Interviewer: The target is a NADAR domain-containing protein from Azospirillum: MTQLINSFRGEFFFLSNFFPVVIWNGGIRYLSMEHAFQAAKTLDMAERRMIAELPTPGQAKRTGRKVTLRPDWEQVKLAMMERIVRRKFSIPSLAQRLIATFPAKIVEGNTWGDRYWGVCAGVGANHLGEILMKIRKELMEAVH

The starting binder is a nanobody, numbered sequentially along its chain: EVQLVESGGGLVQAGGSLRLSCVASGIDVSGLFIAWYRQPPGNERDWVATINLGVILYADSVKGRFTVSRDNAKNTLYLQMNSLEPEDTATYYCWDEFKDIWGQGTLVTVSS

Predicted starting complex, target first:
Amino acid sequence: MTQLINSFRGEFFFLSNFFPVVIWNGGIRYLSMEHAFQAAKTLDMAERRMIAELPTPGQAKRTGRKVTLRPDWEQVKLAMMERIVRRKFSIPSLAQRLIATFPAKIVEGNTWGDRYWGVCAGVGANHLGEILMKIRKELMEAVH
Amino acid sequence: EVQLVESGGGLVQAGGSLRLSCVASGIDVSGLFIAWYRQPPGNERDWVATINLGVILYADSVKGRFTVSRDNAKNTLYLQMNSLEPEDTATYYCWDEFKDIWGQGTLVTVSS
């Protein structure tokens, strides 16, 4: 029985922001959570559409550093991530896979120093992992 | 269900003023991410203003002329538009960014 998920690879790739999944927001179709999240950084709809057209989440991430950053981004980014994760896991097959991770602790372990969304070298707030576990709990309660 | 209904659009002379309303139902506007956008004919929706968590932001093109306010008792968001110019002509929408719900829009026409 897995008690800790700390790498979003292999069978757990579906937890990654890079996992291919269609996310709709504001009438725009995004190819991954990463696309949707990076687009949420700007209030400019043309910039959002430009990110949506990029073929890979890596390109979306790099381009997201160049958008006209909304001045309230630091205040809203946690809520935006939760909203996008909730949209992804409203898809029934992904919801079932997320439920199946119970009771494992979910940690976005990384080697690139992200201590806000994940954990690096044993340190981090793991906000993405906490959001995933929160939504998993909600999904399990809705089944009953 | 969550619904947003805009009203208050119309024809106004350049230099004039107009106040738009966005009435929400099914949600409380005091705690939500609500934005005003406008769509000039044949163009993309342009951001106008956002209110979230008590912080109000304006696009540079409307800053100093437009003011967002809310009335929690009426569950309504307002856009006060002053010193209107012909380039402000557009359909104005409110958007609940969190729920991804748009209102139907209200047309504002500014004549010279």

Where do they meet?

Designer: On a patch of target helices, loops and a strand. In the binder's CDR3, W95 lies against target G26, M45 and R48, while E97 and D100 pair with target arginines. CDR1 meets target V76, A79 and M80, CDR2 reaches target P71 and D72, and the framework covers target L43 and M45. All structures and effects here come from comparing computed predictions, not from measurement.

Interviewer: What comes of L57S in CDR2 with F98L in CDR3?

Designer: The candidate is predicted to bind more tightly and becomes the reference, the design to beat. L98 keeps the ring's contacts with target A79 and R83, adds M80, and hydrogen bonds through its backbone to target R87. S57 holds target P71 but loses D72. Leucine may fit the helix better, though either replacement could be responsible.

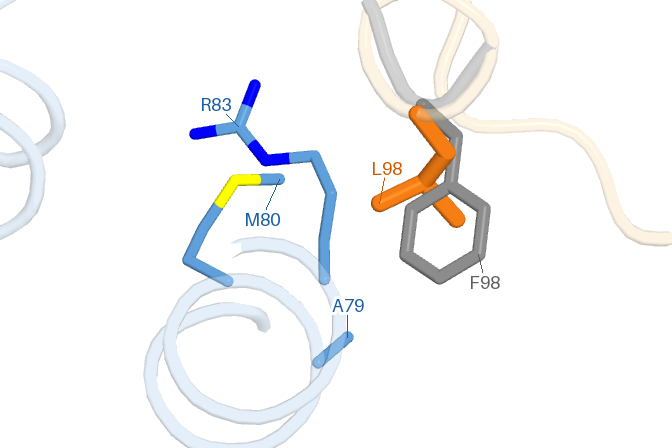
F98L beside target A79, M80 and R83, with the old side chain gray, the new one orange and target residues blue. In every panel, a dashed line is a polar contact in that particular model; the description keeps to bonds found in a majority of the models.

Interviewer: And K99Y, in CDR3?

Designer: It is a poorer predicted binder, so K99 stays. The lysine only grazes target R87, and tyrosine merely brushes target R83 and R87. Such faint contacts don't explain the loss.

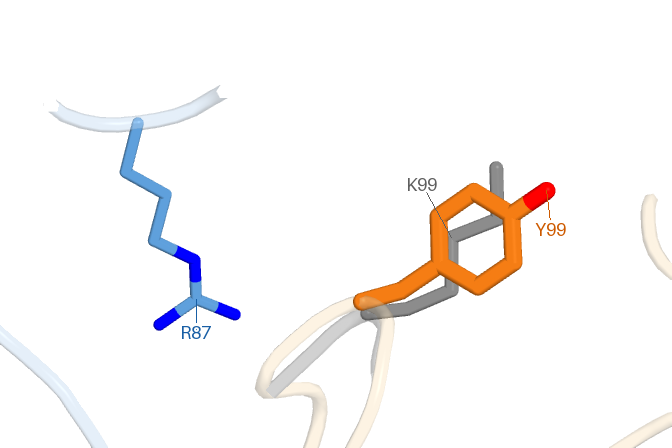
K99Y near target R87.

Interviewer: What about N52S, L53R and S57T in CDR2, plus L98F?

Designer: Predicted binding is about the same, and the reference stands. S52 preserves the hydrogen bond to target D72, T57 still rests on target P71, and R53 stays peripheral. Position 98 loses its backbone bond to target R87, and binder F33 and T50 lose some packing, without an evident net cost.

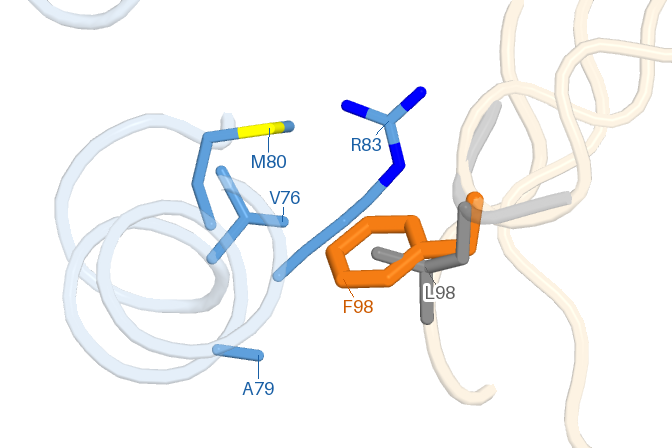
L98F with target V76, A79, M80 and R83.

Interviewer: How do W95Y and E97Q fare in CDR3?

Designer: This candidate is predicted to bind far more weakly and is dropped. In the reference, W95 spreads over target G26, M45 and R48, and E97 forms salt bridges with target R48 and R70. The candidate cannot be placed reliably. A smaller ring and a lost charge are both plausible causes.

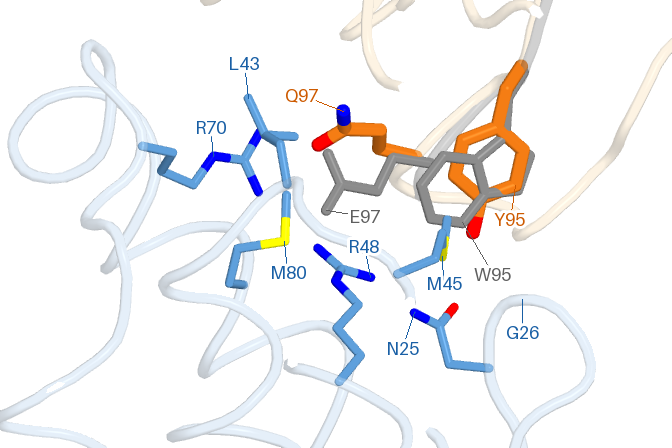
E97Q and W95Y laid onto the earlier design's pose, near target G26, M45, R48, R70 and M80.

Interviewer: Take D28P and F33I in CDR1, with V55S and S57I in CDR2.

Designer: Together they give a better predicted binder, the new reference. S55 hydrogen bonds to target Q75, where valine only packed, and I57 reaches target D72 as well as P71. I33 keeps target V76 but gives up A79 and M80, while position 28 has no lasting contact either way. The CDR2 gains may outweigh the lost packing, but no replacement can be credited alone.

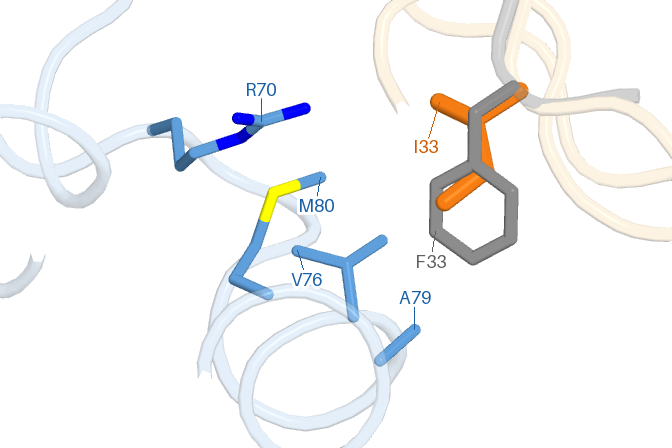
F33I with target R70, V76, A79 and M80.

Interviewer: What happens with K99W and D100N?

Designer: Predicted binding is much weaker, so neither is kept. The reference's K99 now bonds to target R87 through its backbone. D100 forms a salt bridge with that arginine, rests on target N25 and hydrogen bonds to the backbone of target G26. The candidate has no dependable placement, perhaps because the charge is gone, though the bulky tryptophan may contribute.

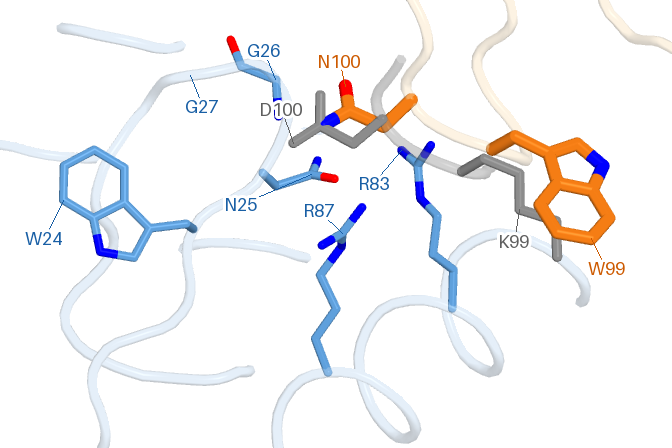
D100N and K99W near target N25, G26, R83 and R87.

Interviewer: And T50W and I57H in CDR2, with W95Q and E97K?

Designer: That is a far poorer predicted binder, and it is discarded. Its position on the target is uncertain. It removes the ring at 95 and puts a positive charge where E97 faced target R48 and R70, which probably causes repulsion. The CDR2 replacements could also matter.

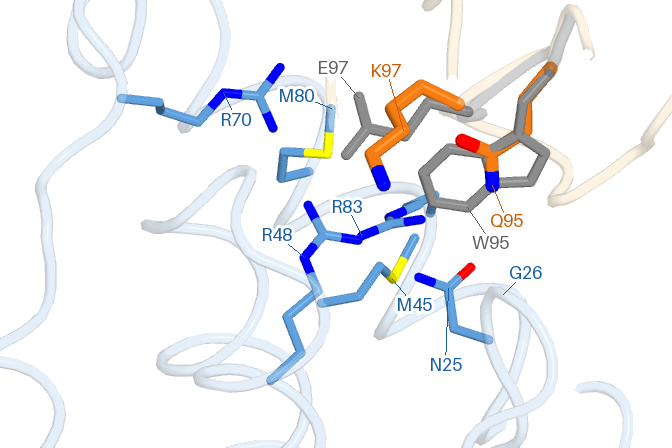
E97K and W95Q laid onto the earlier design's pose, near target G26, M45, R48 and R70.

Interviewer: What does I57K do alone?

Designer: It is predicted to bind far more weakly, so I57 remains. Isoleucine lies against target P71 and D72, whereas lysine keeps only P71 and forms no salt bridge with the aspartate. Binder W47 gains target P71, but binder N52 loses target V76. This spot seems to value side-chain fit over opposite charge.

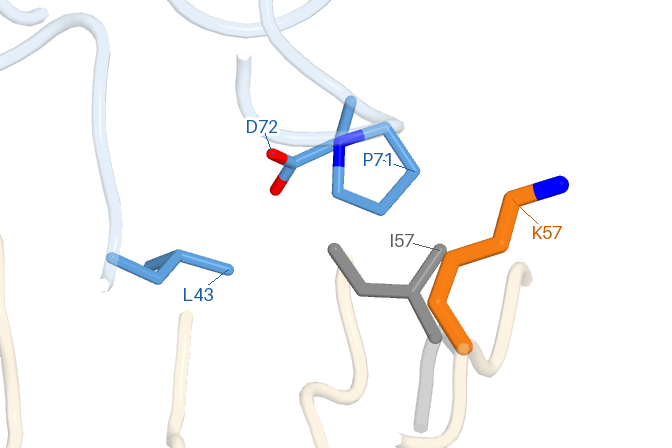
I57K beside target L43, P71 and D72.

Interviewer: Suppose CDR3 takes W95A, E97Q, L98Q and K99D.

Designer: Modelled binding falls steeply, and the reference is unchanged. No trustworthy arrangement emerges. The candidate gives up the ring on target M45, the acid between target R48 and R70, and the leucine on target A79, M80 and R83, so the blame can't be apportioned.

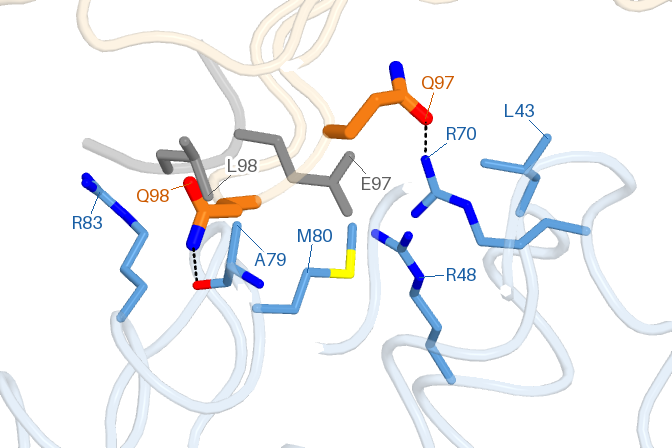
E97Q and L98Q near target R48, R70, A79, M80 and R83.

Interviewer: How about T50N with L98P?

Designer: The pair makes a much poorer predicted binder and is set aside. N50 gains packing on target L43, but P98 only skims target R83, where leucine covered A79, M80 and R83. Binder N52 also loses target V76. Proline has less reach and restricts the backbone, which may distort CDR3, though its effect isn't isolated.

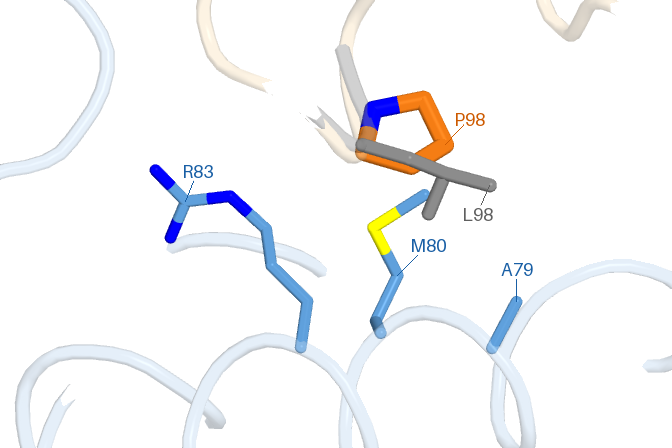
L98P with target A79, M80 and R83.

Interviewer: And I57L with L98F?

Designer: This one is predicted to bind more weakly, and neither carries forward. Both positions keep their target partners, P71 and D72 for 57, and A79, M80 and R83 for 98. However, binder I33 and N52 both come off target V76, suggesting that the new shapes shift how neighboring residues sit.

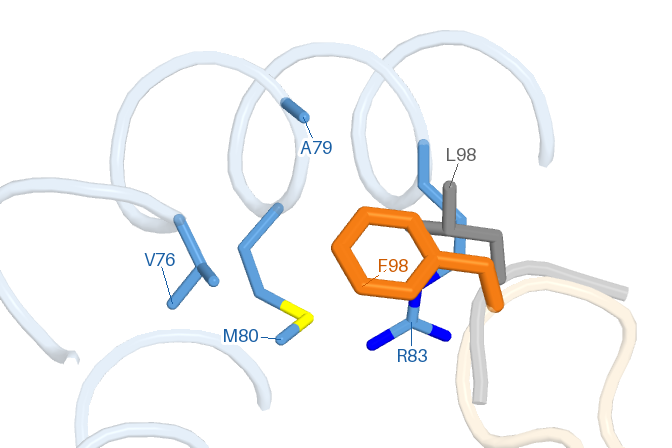
L98F beside target V76, A79, M80 and R83.

Interviewer: What is the effect of D100I?

Designer: The candidate is expected to bind far more weakly, so D100 stays. The modelled complex is too uncertain to give new contacts, but an isoleucine side chain can form neither the salt bridge to target R87 nor the hydrogen bond to target G26. As a lone replacement, it shows that the prediction depends on this position, probably through those polar links.

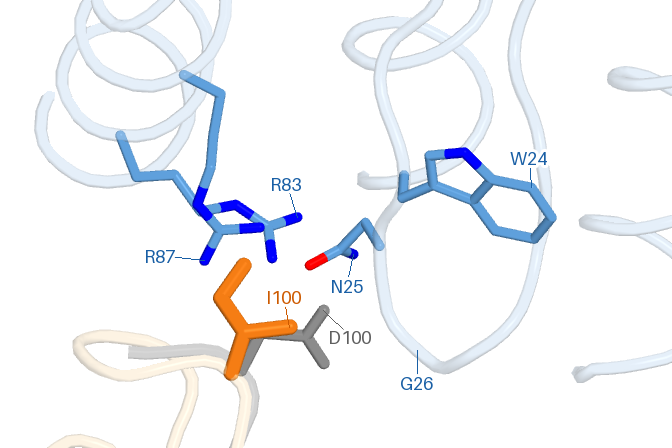
D100I laid onto the earlier design's pose, near target W24, N25, G26, R83 and R87.

Interviewer: And I57Y?

Designer: It gives a poorer predicted binder and isn't adopted. Tyrosine lies on target P71 and D72 as isoleucine does, but binder N52 loses target V76. The larger ring may nudge CDR2 out of place.

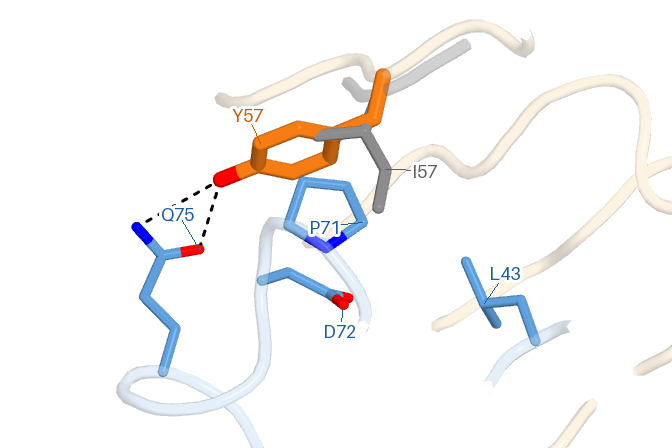
I57Y with target L43, P71, D72 and Q75.

Interviewer: What about I57L together with D100Y?

Designer: Predicted binding is far weaker, so the reference holds. The candidate finds no convincing position on the target. Losing the aspartate's links to target G26 and R87 would fit the other results at 100, although I57L may add to the damage.

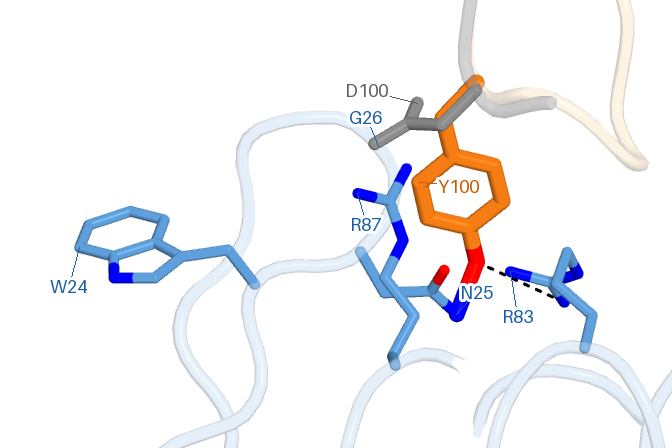
D100Y near target W24, N25, G26, R83 and R87.

Interviewer: How do I33L and N52L turn out?

Designer: The result is a far poorer predicted binder, and both are dropped. In the reference, I33 and N52 sit against target V76. L33 hardly reaches it, and L52 lies instead on target L43, P71 and D72. Binder I57 trades target D72 for L43, and binder E44 loses its packing on target M45, so the interface appears to shift.

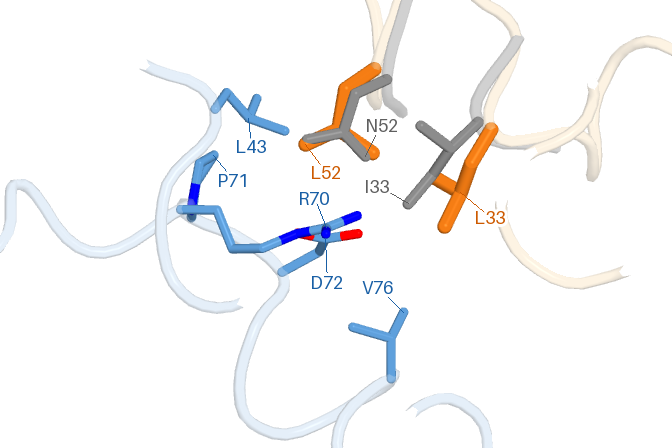
N52L and I33L, with the old binder laid onto the new pose, near target L43, R70, P71, D72 and V76.

Interviewer: What does L32S do in CDR1?

Designer: It is predicted to bind more tightly, and this candidate becomes the reference. Neither leucine nor serine touches the target consistently, so contacts don't explain the gain. An effect on the loop's shape is possible, but only a guess.

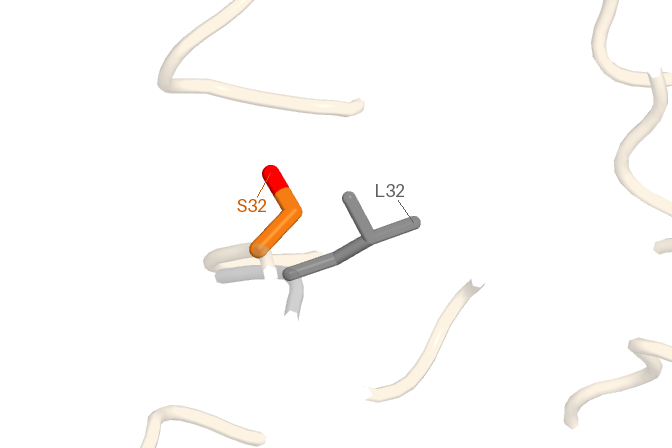
L32S, with no target residue close enough to be drawn.

Interviewer: And L98V?

Designer: Valine makes a poorer predicted binder, so L98 is retained. In this reference leucine rests against target A79 and R83, while valine only brushes those two and target M80. Being a carbon shorter, it probably lacks the reach.

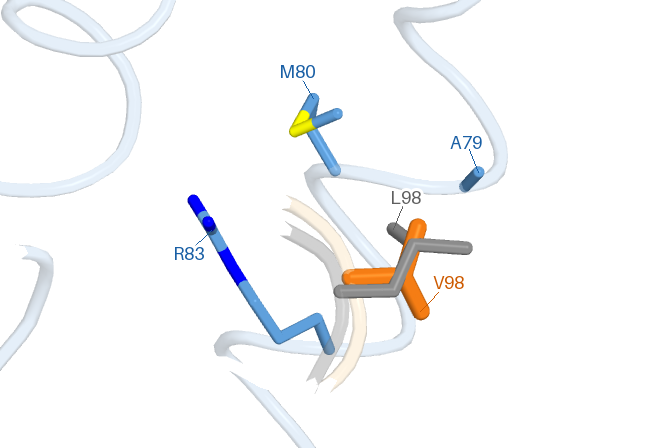
L98V beside target A79, M80 and R83.

Interviewer: Which design comes out best overall?

Designer: The one carrying D28P, L32S, F33I, V55S, L57I and F98L relative to the start. It is predicted to bind far more tightly than the starting nanobody, and its interface is modelled with confidence.

Its sequence is: EVQLVESGGGLVQAGGSLRLSCVASGIPVSGSIIAWYRQPPGNERDWVATINLGSIIYADSVKGRFTVSRDNAKNTLYLQMNSLEPEDTATYYCWDELKDIWGQGTLVTVSS

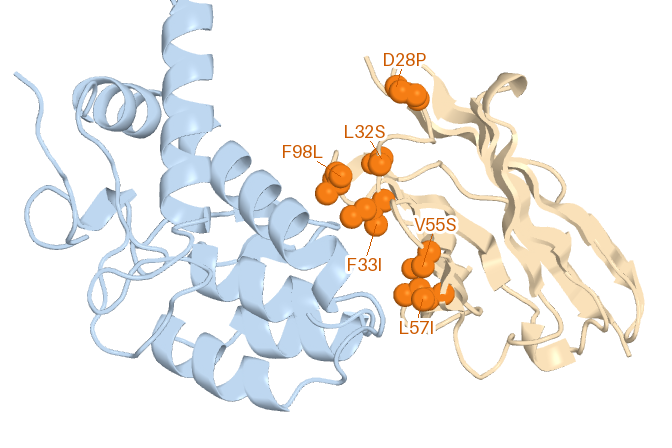
The whole final complex, with the target pale blue, the binder pale orange and side chains that differ from the start as orange spheres.

Interviewer: So what does this target want from a binder?

Designer: The predictions favor acids facing its arginines: binder E97 against target R48 and R70, and binder D100 against target R87. They also favor the broad ring of W95 over target G26, M45 and R48, although 95 and 97 only ever change together. Framework Y37, E44, W47 and W102 cover target L43, M45 and R49, but are never varied.

Elsewhere they favor medium-sized aliphatic side chains, with leucine at binder 98 on target A79 and R83, and isoleucine at binder 57 on target P71 and D72. Binder I33 and N52 hold target V76, a contact that fades in several poorer predicted binders. Serine is preferred to leucine at binder 32, for unclear reasons.

On the binder, the predictions argue against removing the CDR3 acids or W95, putting lysine or tyrosine at 57, shortening 98 to valine, or placing leucine at both 33 and 52. Proline at 98 is also suspect, though it appears only alongside another replacement.